# Editing a minibinder against an acyl-CoA thioester hydrolase

The target is an acyl-CoA thioester hydrolase from Actinomycetota, or possibly one domain of it.

Target sequence: MGSRAVVVLPVRWSDVDLFGHVNNAAFLRFLDDARFAAFPGMGVDDAGEISESVLVVVKHEIDYLAPVRFTSEPLAVEVWVSRVGTSSVDFGYEIGAVAADGPGGDGPMGAGVGTDGTDAEARPGAGGPAATPFLRALSRMVQIDRSTGRPRPFDDAQREVFAAHTDEPPPLRGW

Starting binder: MPIFFRVTLGDISYVQYERELRAYVLEDGEWRFVASVESSVDEEDHAKAMRELRRKVEEYRRRRR

Here is the predicted structure of the unmutated complex.
């Protein structure tokens, strides 16, 4: 319950092909950006120094469910953990249109949104993908020891973060 | 000031701007501003800012009585 993160990302003109749709390859960047935004610190330790380990992607499975036309509207990426192994983790994703508003939108003057609670843009509990998704995906990542280049088990702190965001895998189609 | 991305985790939302990351919590149907820290979209800066804001959100929630 609340284990999935929702990342709202802009679509840039460089993401769009000559036919006016978001390029299929651009979605790999949206997956990366969403994972980075929601699960920062996979490459740095608690002190903010570069970690001795890094997560690297070893596999993507992607269902392209509907084309995305270029508009000025952002995309909503739902991202979560679907499986945790000893040194590997699977991330699930679902991409759609933004269903509802969230907080923010301006600089420090707009920062009062939460303090006075009157900003209509700060609607509760919504912001996930629309009911009809554009894409579903899984990514498998492996934690690698930077010095040896070999797989490195997750520690307890990492496992605690993953457990807090674990949910069922997305319903991808088989071949 | 444009939003670079927004991350919502249940009742907590983090909004990344060019040089600032802001944290909001959902209370009584409204998003309430908790804190902000200096940040950028650089991976190291964002990660550091998220750790600091997570701590501030936890502290904020402990003090609400």

None of these binders has been made or assayed, so every structure and binding effect is a prediction.

Step 1. M1G, in the binder's opening loop, is predicted to be harmless. The methionine only grazes target G105 and D106, and the glycine keeps no regular contact, so there seems to be little to lose. The starting design remains the incumbent, the best so far and the basis for the next edit.

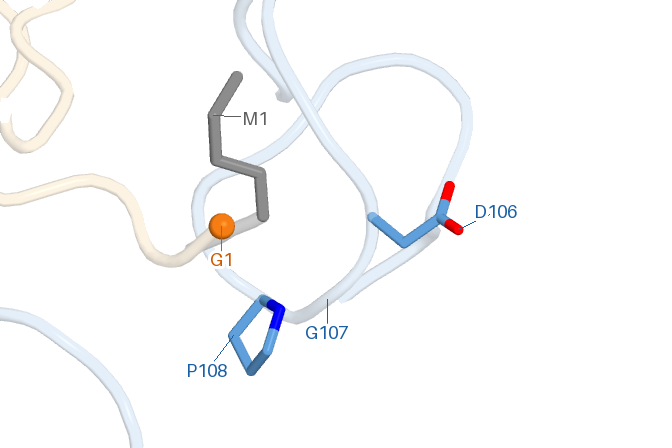
M1G near target D106, G107 and P108, with the old side chain in gray, the new residue in orange and target residues in blue. Each close-up shows one of several predicted models, with close polar atoms joined by dashes; the text counts only contacts that most of the models share.

Step 2. On the binder's third strand, L26M is predicted to be tolerated. Leucine rests against target P124, whereas methionine meets A122 in the same loop, and binder Y24 picks up target D119. This looks like an even trade of nonpolar contacts, and the incumbent stays.

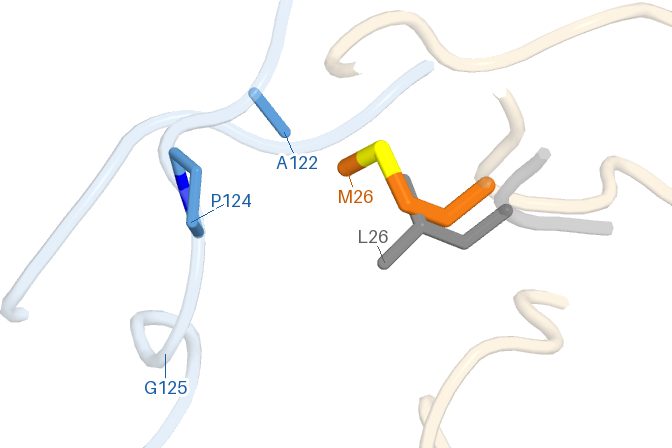
L26M beside target A122, P124 and G125.

Step 3. The predicted effect of E30T, on the fourth strand, is neutral. Glutamate brushes target A122, while threonine settles against target A120, and binder I3 loses target G105. The edit is not kept.

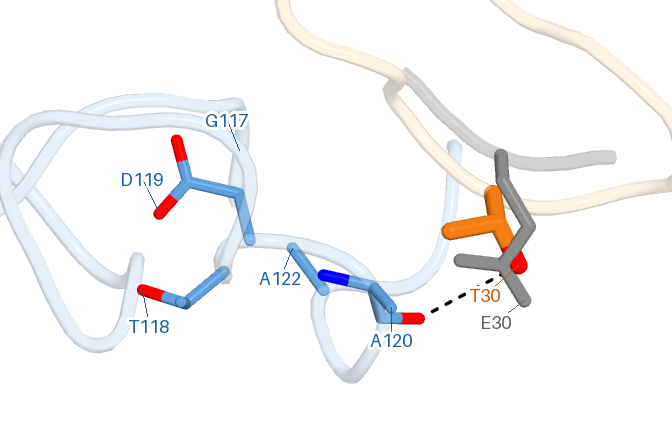
E30T with target D119, A120 and A122.

Step 4. R6I, on the first strand, is predicted to boost binding. Arginine lies against target V8, G102 and P103. Isoleucine preserves the main-chain hydrogen bond with V8 but meets target G110 and V113 as the binder repositions. Binder I3 moves from target G104 and G105 to G112, V113 and A122, and binder S13 leaves target P103. A compact, beta-branched hydrophobe plausibly suits both the strand and this largely nonpolar loop. This design becomes the incumbent.

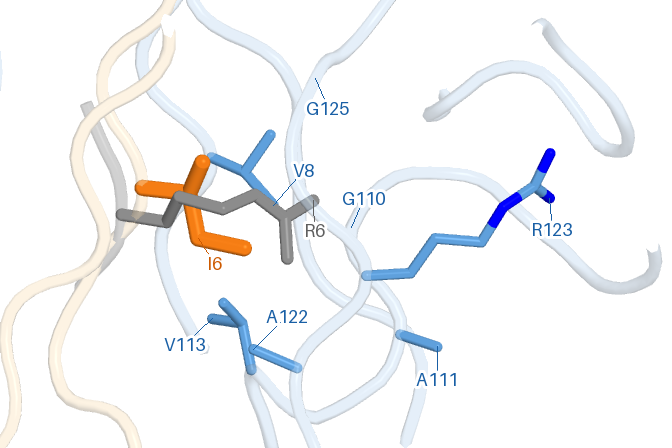
R6I among target V8, G110, V113 and A122.

Step 5. With I6Y, the design is predicted to bind much more weakly. Tyrosine retains the backbone pairing with target V8, contacts V8, P108, M109, P124 and G125, and hydrogen-bonds to the G125 backbone. But the binder shifts: its I3 loses target V113, and its T8 and S13 lose their hold on G125. Making room for the ring probably costs more than the new contacts return. I6 stays.

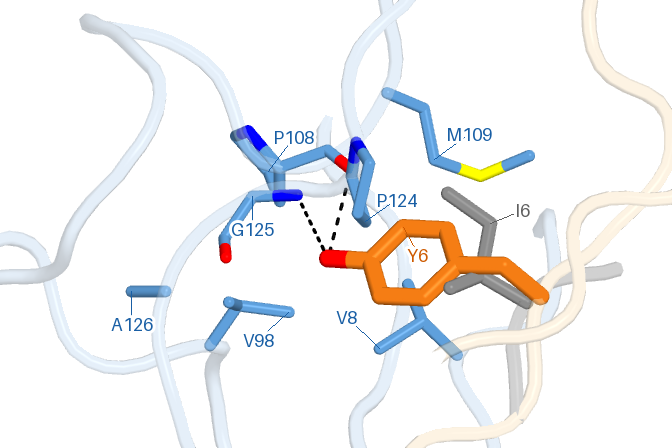
I6Y among target V8, P108, M109, P124 and G125.

Step 6. Further along the first strand, L9F is predicted to be advantageous. Leucine touches target A5 and H165; phenylalanine keeps both and also reaches A38. The broader side chain seems to fill the space between the target's strand and helices more completely. F9 joins I6 in the incumbent.

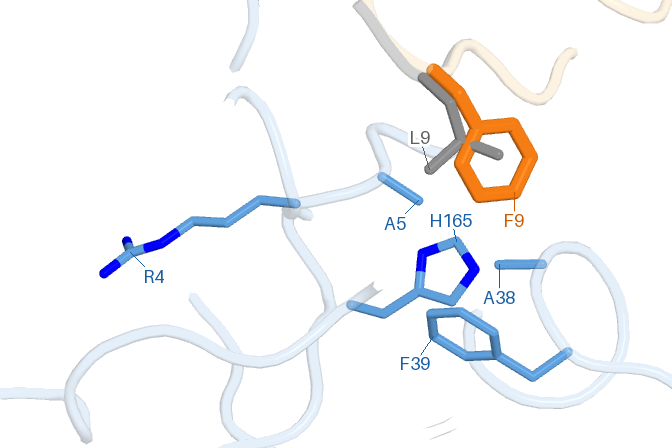
L9F with target A5, A38, F39 and H165.

Step 7. F9D is predicted to be severely damaging. The ring's packing against target A5, A38 and H165 is removed, and the variant cannot be placed reliably on the target, so its contacts are unknown. A short, charged side chain is presumably a poor match for this mostly nonpolar spot. The incumbent keeps F9.

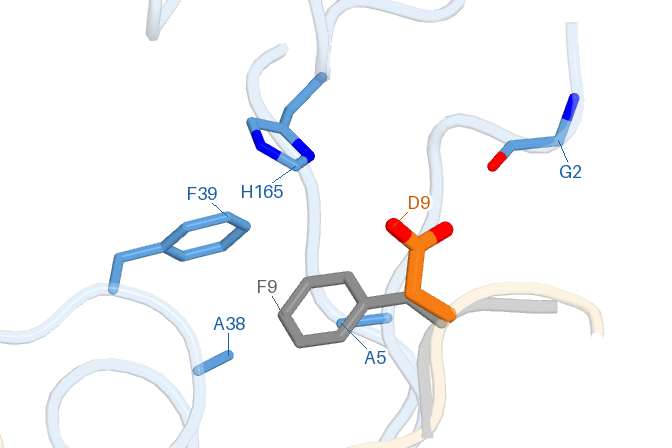
F9D overlaid on the earlier design's pose, near target A5, A38 and H165.

Step 8. In the binder's helix, H46Y is predicted to be helpful. Both residues lie against target F36, A37 and P40 and hydrogen-bond to the A37 backbone. Elsewhere, binder E43 gains a hydrogen bond to the target G43 backbone and contact with V44, while binder I3 releases target G112, V113 and G114. The unchanged local partners do not explain the gain, though the larger ring may cover them better. Y46 is carried forward.

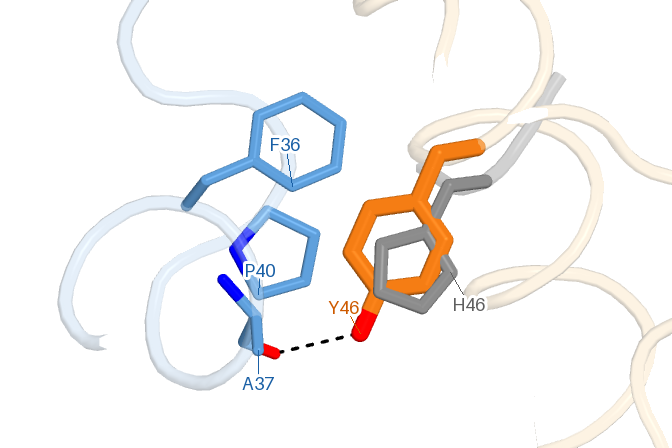
H46Y against target F36, A37 and P40.

Step 9. Y46S is predicted to diminish binding sharply. Where tyrosine covers target F36, A37 and P40 and bonds to the A37 backbone, serine scarcely reaches F36. The binder moves, its E43 losing the target G43 hydrogen bond and V44 contact and its E44 losing target G48, although its I3 regains target V113. The ring appears to seat the helix, and Y46 is retained.

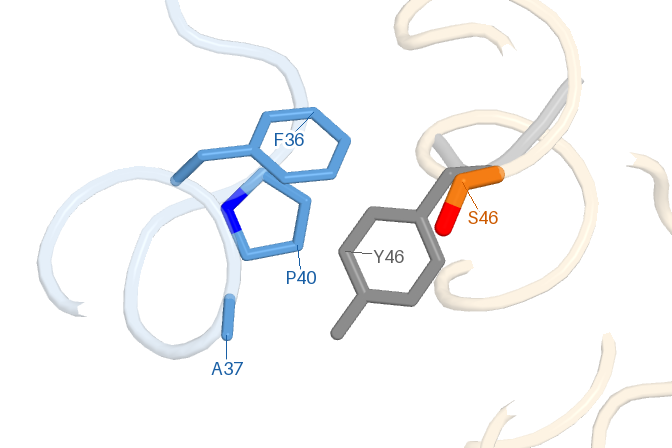
Y46S beside target F36, A37 and P40.

Step 10. The charge reversal E30R is predicted to leave binding about the same. Glutamate now skims target T115, and arginine finds no lasting partner. The binder shifts, and its S13 and V15 come away from target P124 at no evident cost, suggesting that these loop contacts matter little. The incumbent is unchanged.

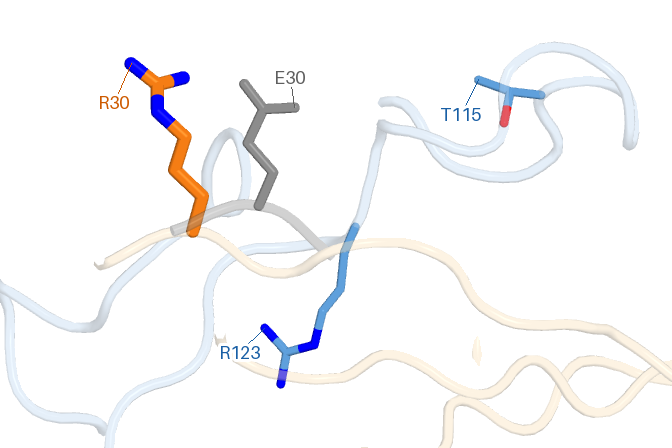
E30R near target T115 and R123.

Step 11. F9Y is predicted to be tolerated. Tyrosine keeps target A5, A38 and H165, adding target M1 and a hydrogen bond to the A38 backbone. Binder I3 recovers target G112, V113 and G114, while binder V15 loses target P124. The additions bring no net benefit, so the shared aromatic ring probably does the work. F9 remains.

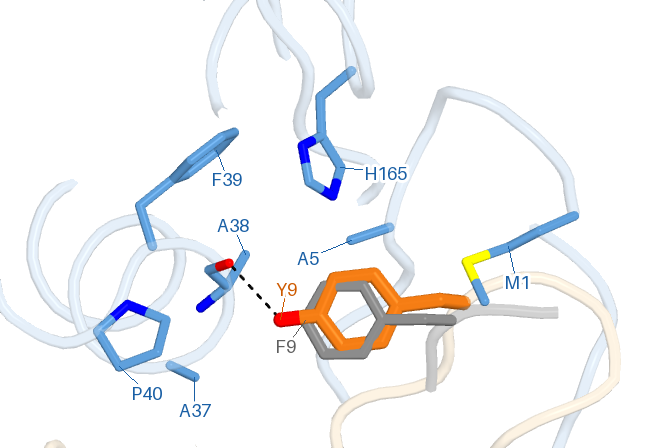
F9Y with target M1, A5, A38 and H165.

Step 12. For F33Y, on the fourth strand, the predicted effect is negligible. Phenylalanine's backbone hydrogen-bonds to target D116, whereas tyrosine has no persistent contact, and binder E43 slips off target V44. Neither interaction seems essential, and the incumbent stands.

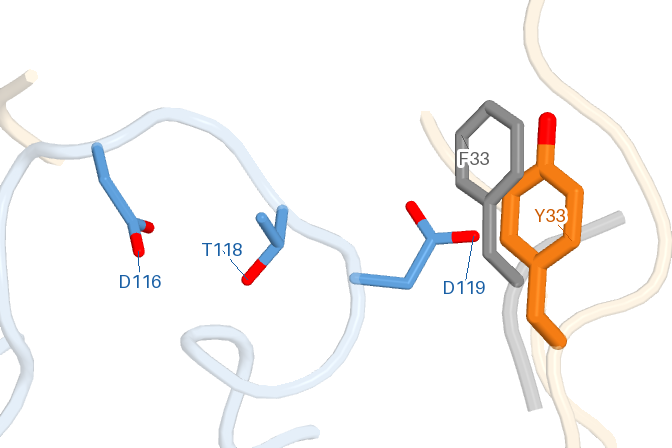
F33Y near target D116, T118 and D119.

Step 13. Back in the helix, E43A is predicted to be harmless. Glutamate lies along target F36, G43 and V44 and bonds to the G43 backbone; alanine only brushes F36 and V44. Binder W31 gains a hydrogen bond to the target P124 backbone. Either that compensates, or the glutamate contributes less than its contacts suggest. The edit is set aside.

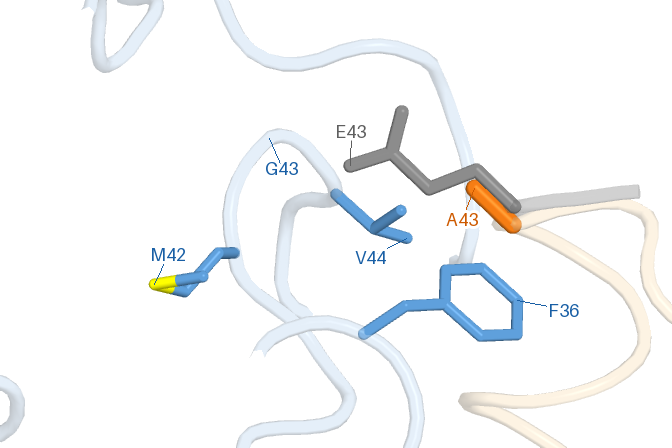
E43A beside target F36, G43 and V44.

Step 14. K48Y, also in the helix, is predicted to make little difference. Neither side chain engages the target consistently, which probably explains the result. Binder I3 gains target G112 and V113, and binder L26 gains target P103, without apparent benefit. The incumbent keeps K48.

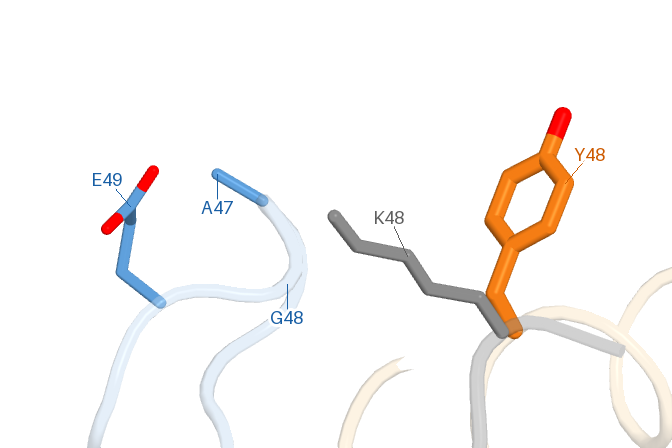
K48Y near target A47, G48 and E49.

Step 15. The predicted effect of F5E, on the first strand, is strongly negative. Phenylalanine sits against target F36 and A37, but glutamate contacts target L9 instead. Binder E43 loses its hydrogen bond to target G43 and its contact with V44. New contacts from binder R51 to target D46 and binder R54 to the target A38 backbone do not make up the loss. The likely cause is replacing hydrophobic cover on the target helix with a charge. F5 stays.

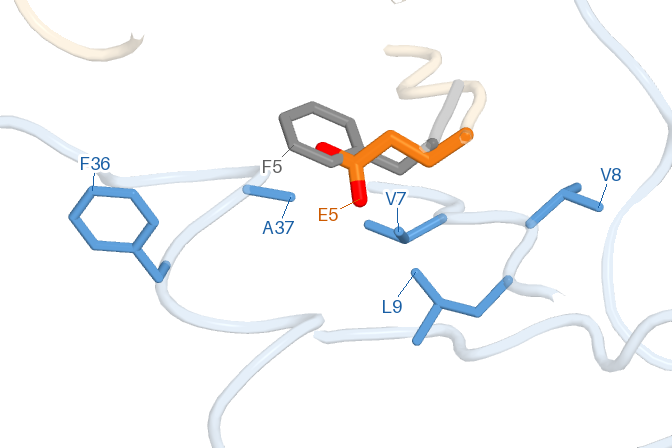
F5E among target V7, L9, F36 and A37.

Step 16. Y46F is predicted to be tolerated. Phenylalanine still covers target F36, A37 and P40 but lacks the hydrogen bond to the A37 backbone. Since histidine makes that bond and fares worse than tyrosine, a large nonpolar ring appears to matter more than the bond. The incumbent retains Y46.

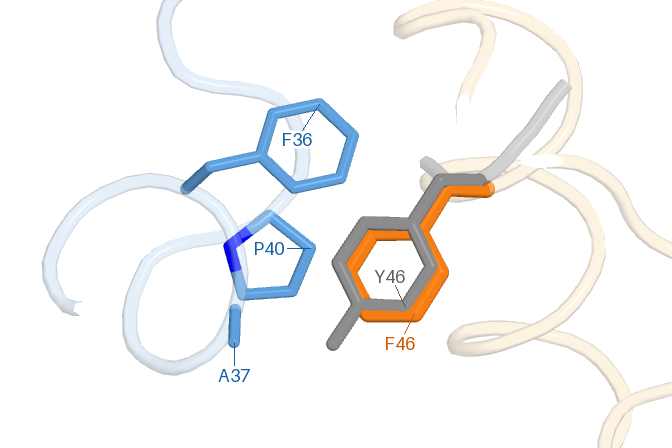
Y46F against target F36, A37 and P40.

The best design is the incumbent from step 8, carrying R6I, L9F and H46Y. It is predicted to bind much more tightly than the starting binder, and its interface is modelled with confidence.

Final binder: MPIFFIVTFGDISYVQYERELRAYVLEDGEWRFVASVESSVDEEDYAKAMRELRRKVEEYRRRRR

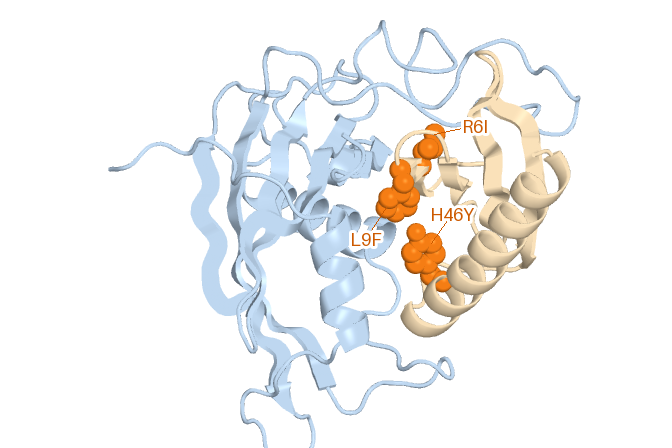
The final complex, with the target in pale blue, the binder in pale orange and the side chains that differ from the start as orange spheres.

Against this target, the predictions favor a binder that pairs its first strand with the backbone of target V6 and V8 and covers the neighboring nonpolar surface with aromatic rings. Binder position 5 is well served by phenylalanine against target F36 and A37. Phenylalanine or tyrosine suits both binder position 9, against target A5, A38 and H165, and binder position 46, against target F36, A37 and P40. At binder position 6, compact isoleucine is preferred to arginine or tyrosine. Binder V7, T8 and M50 also contact this region, but no edit tests them.

The predictions argue against acidic residues at binder positions 5 and 9, a small polar residue at 46 and a bulky ring at 6. The edits tried at binder positions 1, 26, 30, 33, 43 and 48 change little, and contacts with the target's long, glycine-rich loop often come and go without consequence. Well-fitted hydrophobic packing around the paired strand is expected to matter more than extra side-chain hydrogen bonds.